User: The target is an ArsR family transcriptional regulator from Nitrososphaerota, possibly just one domain of it: MVKTLQNVKGLKVRIQHDDVSVEFEGNYEEVWMSVNKYLSELYPSLSIIKKFLGAVDVSHIMSLLSGKAQIVNGRIVVSTQADAKRKIIICLAAAYVGKVLGLLENDALSPKEVSVITGLEESVTRARLSEMRKSGLVIKVDGGRYVFNTSAINVLTEEV

The starting design is a 64-residue minibinder: MTEEEEFLKEMIDVLIEIIDFLKEIEESGGNVDFSDALEAVSKLMKKMKKFSKNNSALFALLLQ

Predicted starting complex, target first:
Amino acid sequence: MVKTLQNVKGLKVRIQHDDVSVEFEGNYEEVWMSVNKYLSELYPSLSIIKKFLGAVDVSHIMSLLSGKAQIVNGRIVVSTQADAKRKIIICLAAAYVGKVLGLLENDALSPKEVSVITGLEESVTRARLSEMRKSGLVIKVDGGRYVFNTSAINVLTEEV
Amino acid sequence: MTEEEEFLKEMIDVLIEIIDFLKEIEESGGNVDFSDALEAVSKLMKKMKKFSKNNSALFALLLQ
């Protein structure tokens, strides 16, 4: 809950959240910078989520995942009947959003991890990941792991 | 309330709404069903998009 007080030159903003109350004073930029810093230090995921909500095609990513995936006890669950490519895309997109939400420490998955989550055979998973890396749909990172390529989301929604 | 004060309040309210969303996830035991999350994320996205359309300088501050 955010409250502002308007009885002085400049601004006084009081933030009451849970059992904590904090006040900030200054011009609007000073107050914003102080509030943003304070809240981002309390909630480290805040800065990542702001960027996710503001800069990425959020509706496309969330529509891809809706009804097809969950995160339960820090584990990705894929619950869709789709071809191997779609299952892998959903798995990696869920890893990405899970990291953004602070539910997963890492969004990079090995082919074995993807195979277990999707229920695909490991050889099929490896082949599809290789194809998708070559076409730019996923990115291969250290240790032979893969991450979702958020820059390719529009291409994915047109094909999938 | 001045125009600047209104924008500041709205920007802070967006931050608080994001935090409340995160706390709802935490209260559920850290579980997320993306069909349920879609509605909450869509509301937040619409508010963020409103800033992007209305004032790019304020939108840049919000994202910092």
């Amino acid at each position: 809950m955010v409250k502002t007080l308007q009885n002085v030159k400049g601004l006084k903003v009081r933030i009451q959240h849970d059992d904590v109350s904090v006040e900030f004073e200054g011009n609007y930029e000073e107050v914003w910078m102080s509030v943003n810093k304070y809240l981002s230090e309390l909630y480290p995921s805040l800065s990542i989520i702001k960027k996710f909500l503001g800069a990425v095609d959020v509706s496309h990513i969330m529509s891809l995942l809706s009804g097809k995936a969950q995160i339960v006890n820090g584990r990705i669950v894929v619950s869709t009947q789709a071809d191997a490519k779609r299952k892998i895309i959903i798995c990696l997109a869920a890893a990405y959003v899970g990291k953004v939400l602070g539910l997963l420490e890492n969004d990079a998955l090995s082919p074995k991890e993807v195979s277990v989550i999707t229920g695909l055979e490991e050889s099929v998973t490896r082949a599809r990941l290789s194809e998708m890396r070559k076409s730019g749909l996923v990115i291969k990172v250290d240790g032979g792991r893969y991450v979702f390529n958020t820059s390719a989301i529009n291409v994915l929604t047109e094909e999938v | 309330m001045t125009e600047e004060e209104e924008f500041l309040k709205e920007m802070i309210d967006v931050l608080i709404e994001i935090i409340d969303f995160l706390k709802e996830i935490e209260e559920s035991g850290g579980n997320v069903d993306f069909s349920d999350a879609l509605e909450a994320v869509s509301k937040l996205m619409k508010k963020m998009k409103k800033f992007s359309k209305n004032n790019s300088a304020l939108f840049a501050l919000l994202l910092q």

How does it sit on the target?

Model: The binder has three helices. The first lays hydrophobic side chains along the target's Trp32, Leu39, Leu46 and Ile49. The following loop and second helix meet the strand around target Ile71 and the helix carrying Met62, while the third helix lies by target Trp32 and Lys50. Every structure and binding change here is computed, and none is confirmed by measurement.

User: Each mutant is compared with the template, the best design so far. Should I worry that G30A might wreck binding?

Model: Yes, binding is predicted to worsen, so the template stays. Binder Gly30, in the loop, only grazes target Ile71 and Leu103. Alanine also brushes Val72, Asn73 and Gly74 without packing firmly. The loop may need glycine's flexibility or small size.

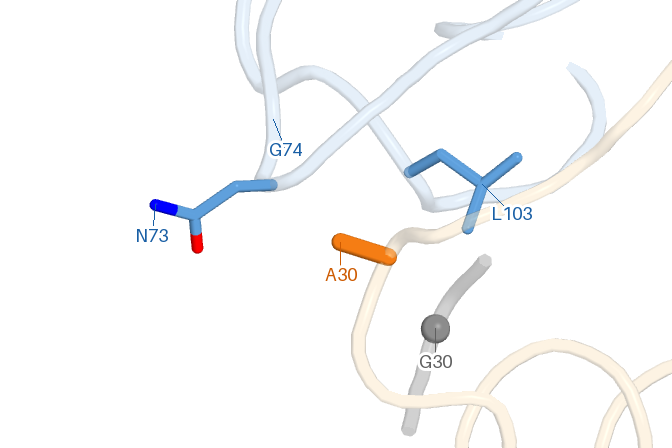
G30A near target Asn73, Gly74 and Leu103, with the old side chain gray, the new one orange and target residues blue. In every panel, a dashed line is a polar contact in that particular model; some don't hold up in repeat predictions, and the text doesn't count them.

User: Is A57R a gain or a loss for binding?

Model: Neither, by the prediction, so it is not kept. Ala57, in the binder's third helix, has no steady target contact, while arginine forms a salt bridge with target Glu29. The cost of taking those charges out of water may cancel the benefit.

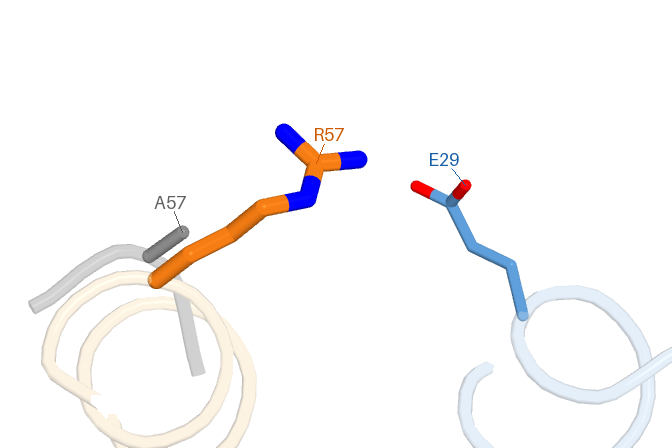
A57R with target Glu29.

User: Is the F59Y mutant a poorer binder than the template?

Model: No, it is predicted to be equivalent, and the template stands. Either ring at this third-helix position merely skims target Gly54, so the added hydroxyl probably has little to act on. Elsewhere, binder Ser35 gains a hydrogen bond to target Ser66, and binder Phe34 loses its backbone bond to Ala69.

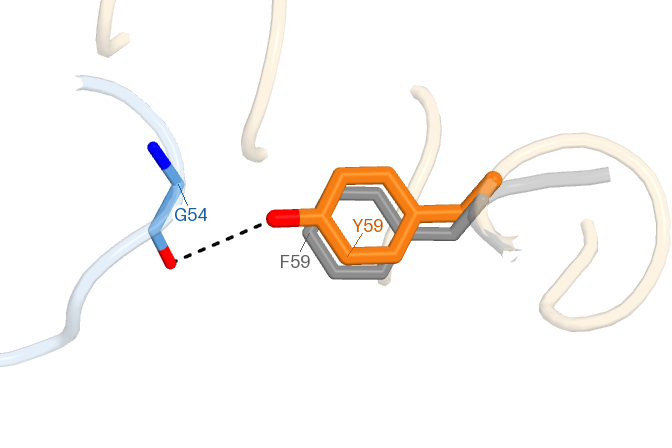
F59Y beside target Gly54.

User: Would the L8F mutant bind less well than the template?

Model: Yes, it is expected to bind less well and is dropped. Leu8, in the binder's first helix, nestles against target Tyr28, Val31 and Trp32. Phenylalanine keeps the aromatic neighbours but trades Val31 for Leu11, suggesting that a flat ring fits this spot less snugly than a branched chain.

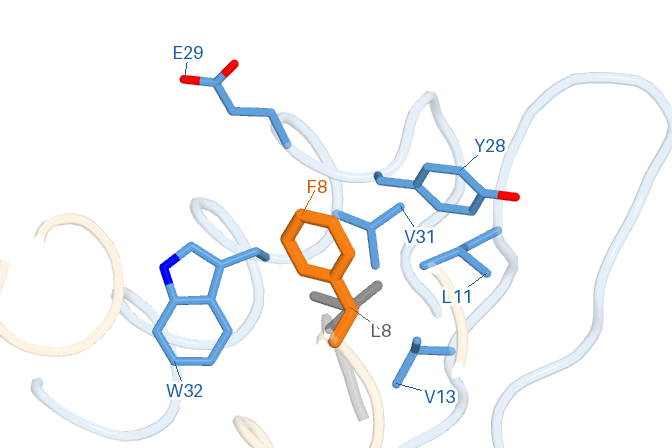
L8F among target Leu11, Tyr28, Val31 and Trp32.

User: Would you expect F21W to destabilise the complex?

Model: No, the complex is predicted to be stabilised, and this mutant becomes the template. Both rings at this first-helix position rest on target Leu101, and the larger indole may cover it better. Binder Ser35 and Leu38 also gain contact with target Ser66, while binder Ile25 gives up Leu101.

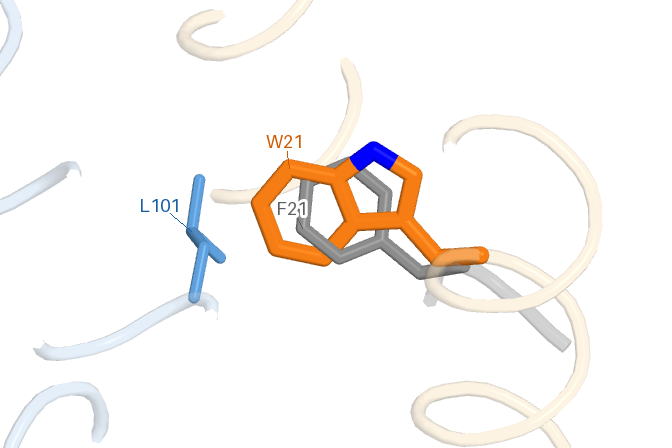
F21W against target Leu101.

User: Would L61S make the binder better?

Model: Probably not; it looks far worse in the prediction and is discarded. Leu61, in the binder's third helix, leans on target Trp32 and hydrogen-bonds to it through the backbone. Serine still makes a hydrogen bond but loses the packing, and binder Ile12 loses Trp32 too. That tryptophan seems to need hydrophobic cover.

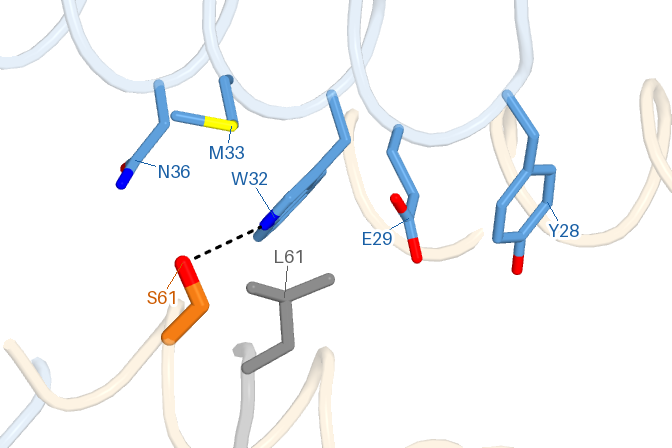
L61S near target Tyr28, Glu29 and Trp32.

User: I'm worried L15W might damage binding. Should I be?

Model: Yes, predicted binding falls sharply, so leucine stays. Binder Leu15, midway along the first helix, sits among target Trp32, Leu39, Leu46 and Lys50. Tryptophan retains these and adds a hydrogen bond to Asn36, so the contacts alone don't explain the loss. Crowding is a plausible cause.

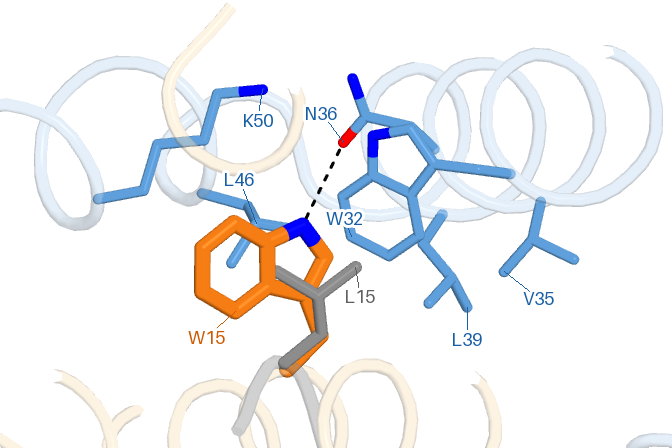
L15W among target Trp32, Asn36, Leu39, Leu46 and Lys50.

User: In your view, is F34E a gain or a loss?

Model: A large predicted loss, and the template is unchanged. Phe34, in the binder's second helix, fills a mostly hydrophobic pocket lined by target Met62, Leu65, Ala69, Gln70, Ile71, Ala94 and Val97. With glutamate, no reliable bound arrangement emerges, so its contacts are unknown. Burying a charge in place of the ring would probably be very costly.

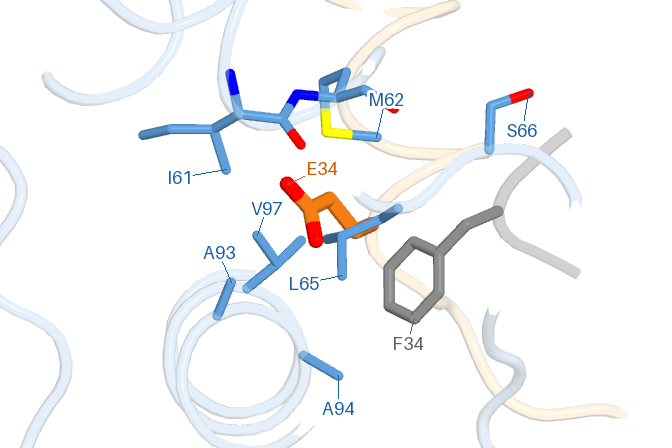
F34E laid onto the earlier design's pose, near target Met62, Leu65, Ala94 and Val97.

User: Does M1S give a poorer binder than the template?

Model: No, an equivalent one by prediction, and it is not adopted. The binder's terminal methionine just brushes target Thr4, and serine makes no lasting contact. This end appears to contribute little.

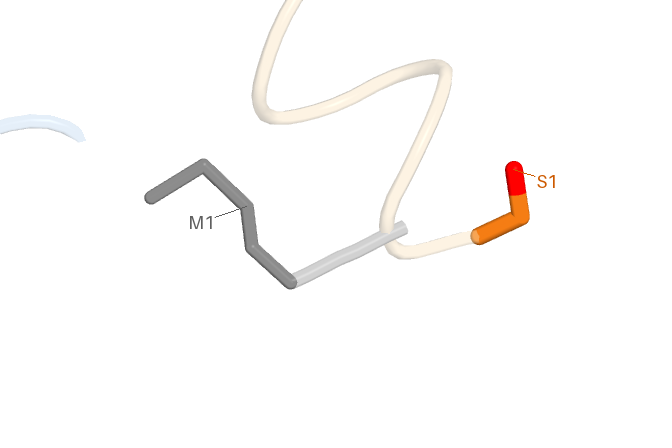
M1S with the old binder laid onto the new pose and no target residue close enough to draw.

User: Would the L61Q mutant bind less well?

Model: Yes, far less well in the model, so Leu61 remains. Unlike serine, glutamine both packs against target Trp32 and hydrogen-bonds to it. Since both polar replacements fare badly, reaching the ring seems insufficient without a nonpolar side chain. Both also lose binder Phe34's backbone bond to target Ala69, but so do the neutral F59Y and M1S.

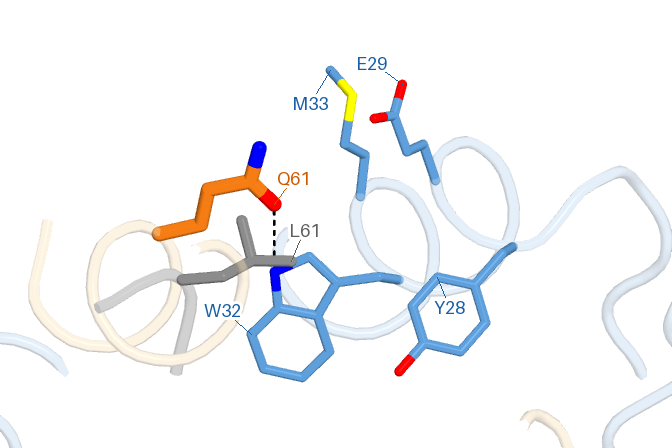
L61Q near target Tyr28, Glu29 and Trp32.

User: Is L15F likely to destabilise the complex?

Model: Yes, it is predicted to do so severely, and it is set aside. Phenylalanine keeps leucine's target neighbours, Trp32, Leu39, Leu46 and Lys50. However, binder Asn31 loses target Val72, and the backbone bonds from binder Phe34 and Leu61 disappear. Taken with L15W, this suggests that an aromatic ring is too bulky here and unsettles the fit.

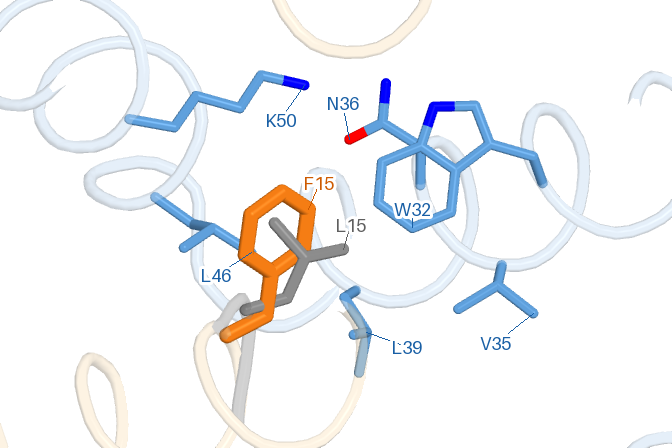
L15F among target Trp32, Leu39, Leu46 and Lys50.

User: Would E4R improve the binder?

Model: Probably not; predicted binding looks unchanged, so the template holds. Glutamate and arginine both lie against target Tyr28 near the start of the binder's first helix. The contact likely uses the side chain's hydrocarbon stem, with the charge mattering little.

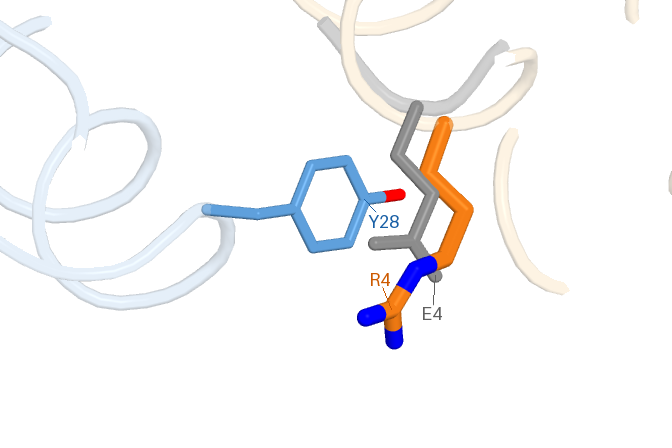
E4R beside target Tyr28.

User: Should I fear that L63M might wreck binding?

Model: No, it is predicted to leave binding alone, and it is not carried forward. In the template, Leu63 near the binder's end only lightly meets target Lys50, Lys51 and Gly54. Methionine settles against Lys50, but a flexible chain at this edge apparently adds little.

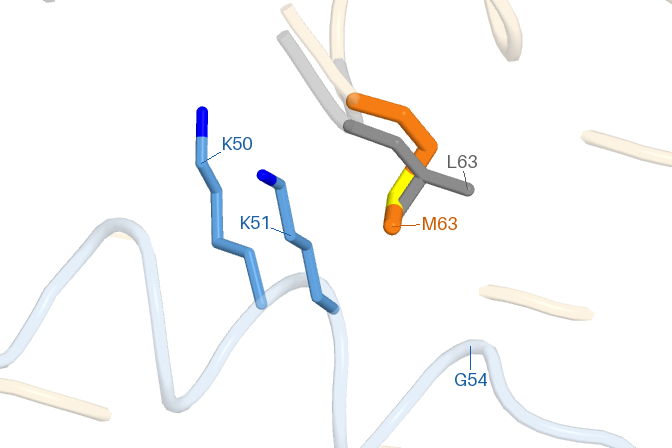
L63M near target Lys50, Lys51 and Gly54.

User: Do you see L62F as a gain or a loss?

Model: A predicted gain, so it joins F21W in the template. Leu62, in the binder's third helix, packs against target Trp32 and makes a backbone hydrogen bond to Lys50. Phenylalanine preserves both and also packs against Lys50. The ring plausibly fills the space between the indole and lysine's hydrocarbon stem.

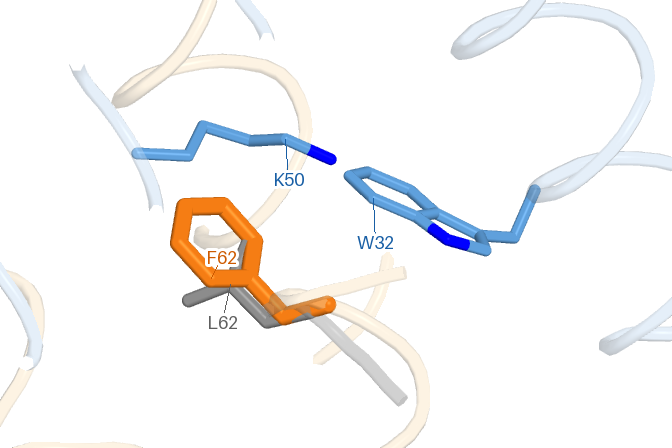
L62F with target Trp32 and Lys50.

User: Is the S35P mutant a poorer binder than this template?

Model: Yes, it is predicted to be much poorer and is left behind. Ser35, early in the binder's second helix, hydrogen-bonds to target Ser66 and the backbone of Gly67. Proline, with neither a hydroxyl nor a backbone NH, only rests on Ser66. The preceding binder loop also changes contacts, gaining backbone bonds to target Asn73 and Gly74 but losing packing on Gln70, Val72 and Leu103. The lost serine bonds and the loop's shift may both contribute.

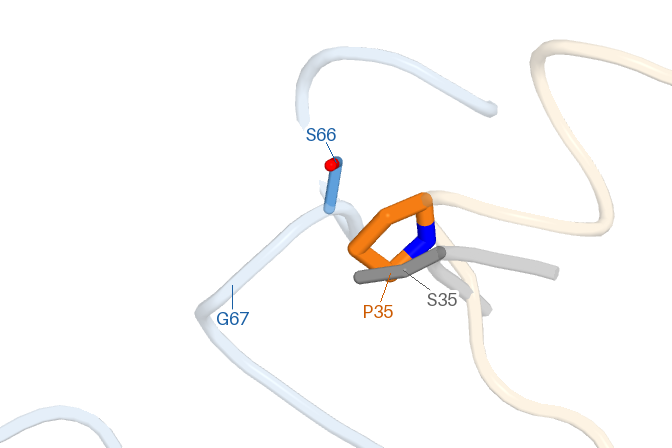
S35P beside target Ser66 and Gly67.

User: Would the I19P mutant bind less well than the template?

Model: Yes, far less well by prediction, so isoleucine stays. Binder Ile19 packs against target Leu39, Tyr43 and Leu46, whereas proline keeps only Tyr43. Proline probably also distorts the first helix, consistent with binder Lys23 losing target Tyr43 and binder Leu61 losing its backbone bond to Trp32.

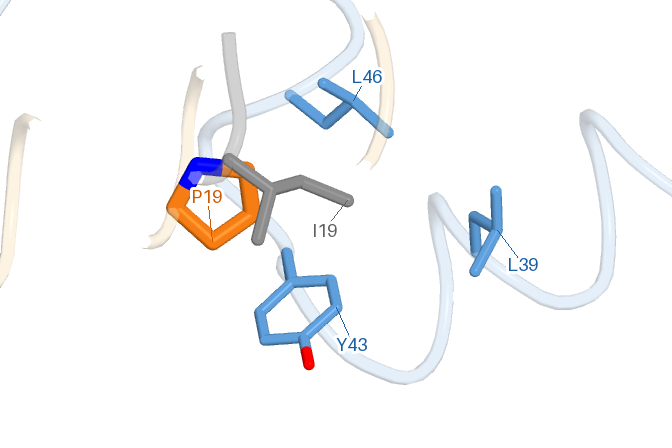
I19P near target Leu39, Tyr43 and Leu46.

User: Which design comes out best overall?

Model: The one carrying F21W+L62F, which is predicted to bind far better than the start: MTEEEEFLKEMIDVLIEIIDWLKEIEESGGNVDFSDALEAVSKLMKKMKKFSKNNSALFALFLQ

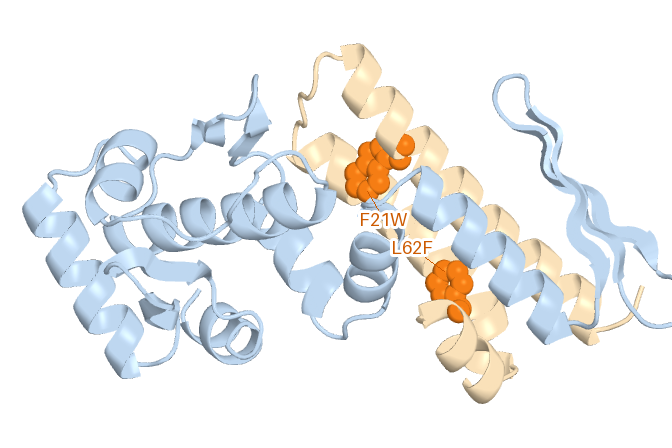
The whole final complex, with the target pale blue, the binder pale orange and the side chains that differ from the start as orange spheres.

User: What does this target want from a binder?

Model: The predictions favor a largely hydrophobic interface with side chains sized to each site. Binder Leu8, Leu15 and Ile19 suit the target surface running from Tyr28 to Leu46, and Phe34 suits the pocket by Leu65 and Val97. Target Trp32 prefers nonpolar cover from Leu61. Larger aromatics are favored at binder position 21, over target Leu101, and at 62, against Trp32 and Lys50. The models also prefer glycine at binder position 30 and a hydrogen-bonding serine at 35.

They disfavor aromatic rings at binder positions 8 and 15, a negative charge at 34, polar residues at 61, and proline at 19 or 35. Positions 1, 4, 57, 59 and 63 tolerate the edits tried but offer no predicted gain, even with an added salt bridge.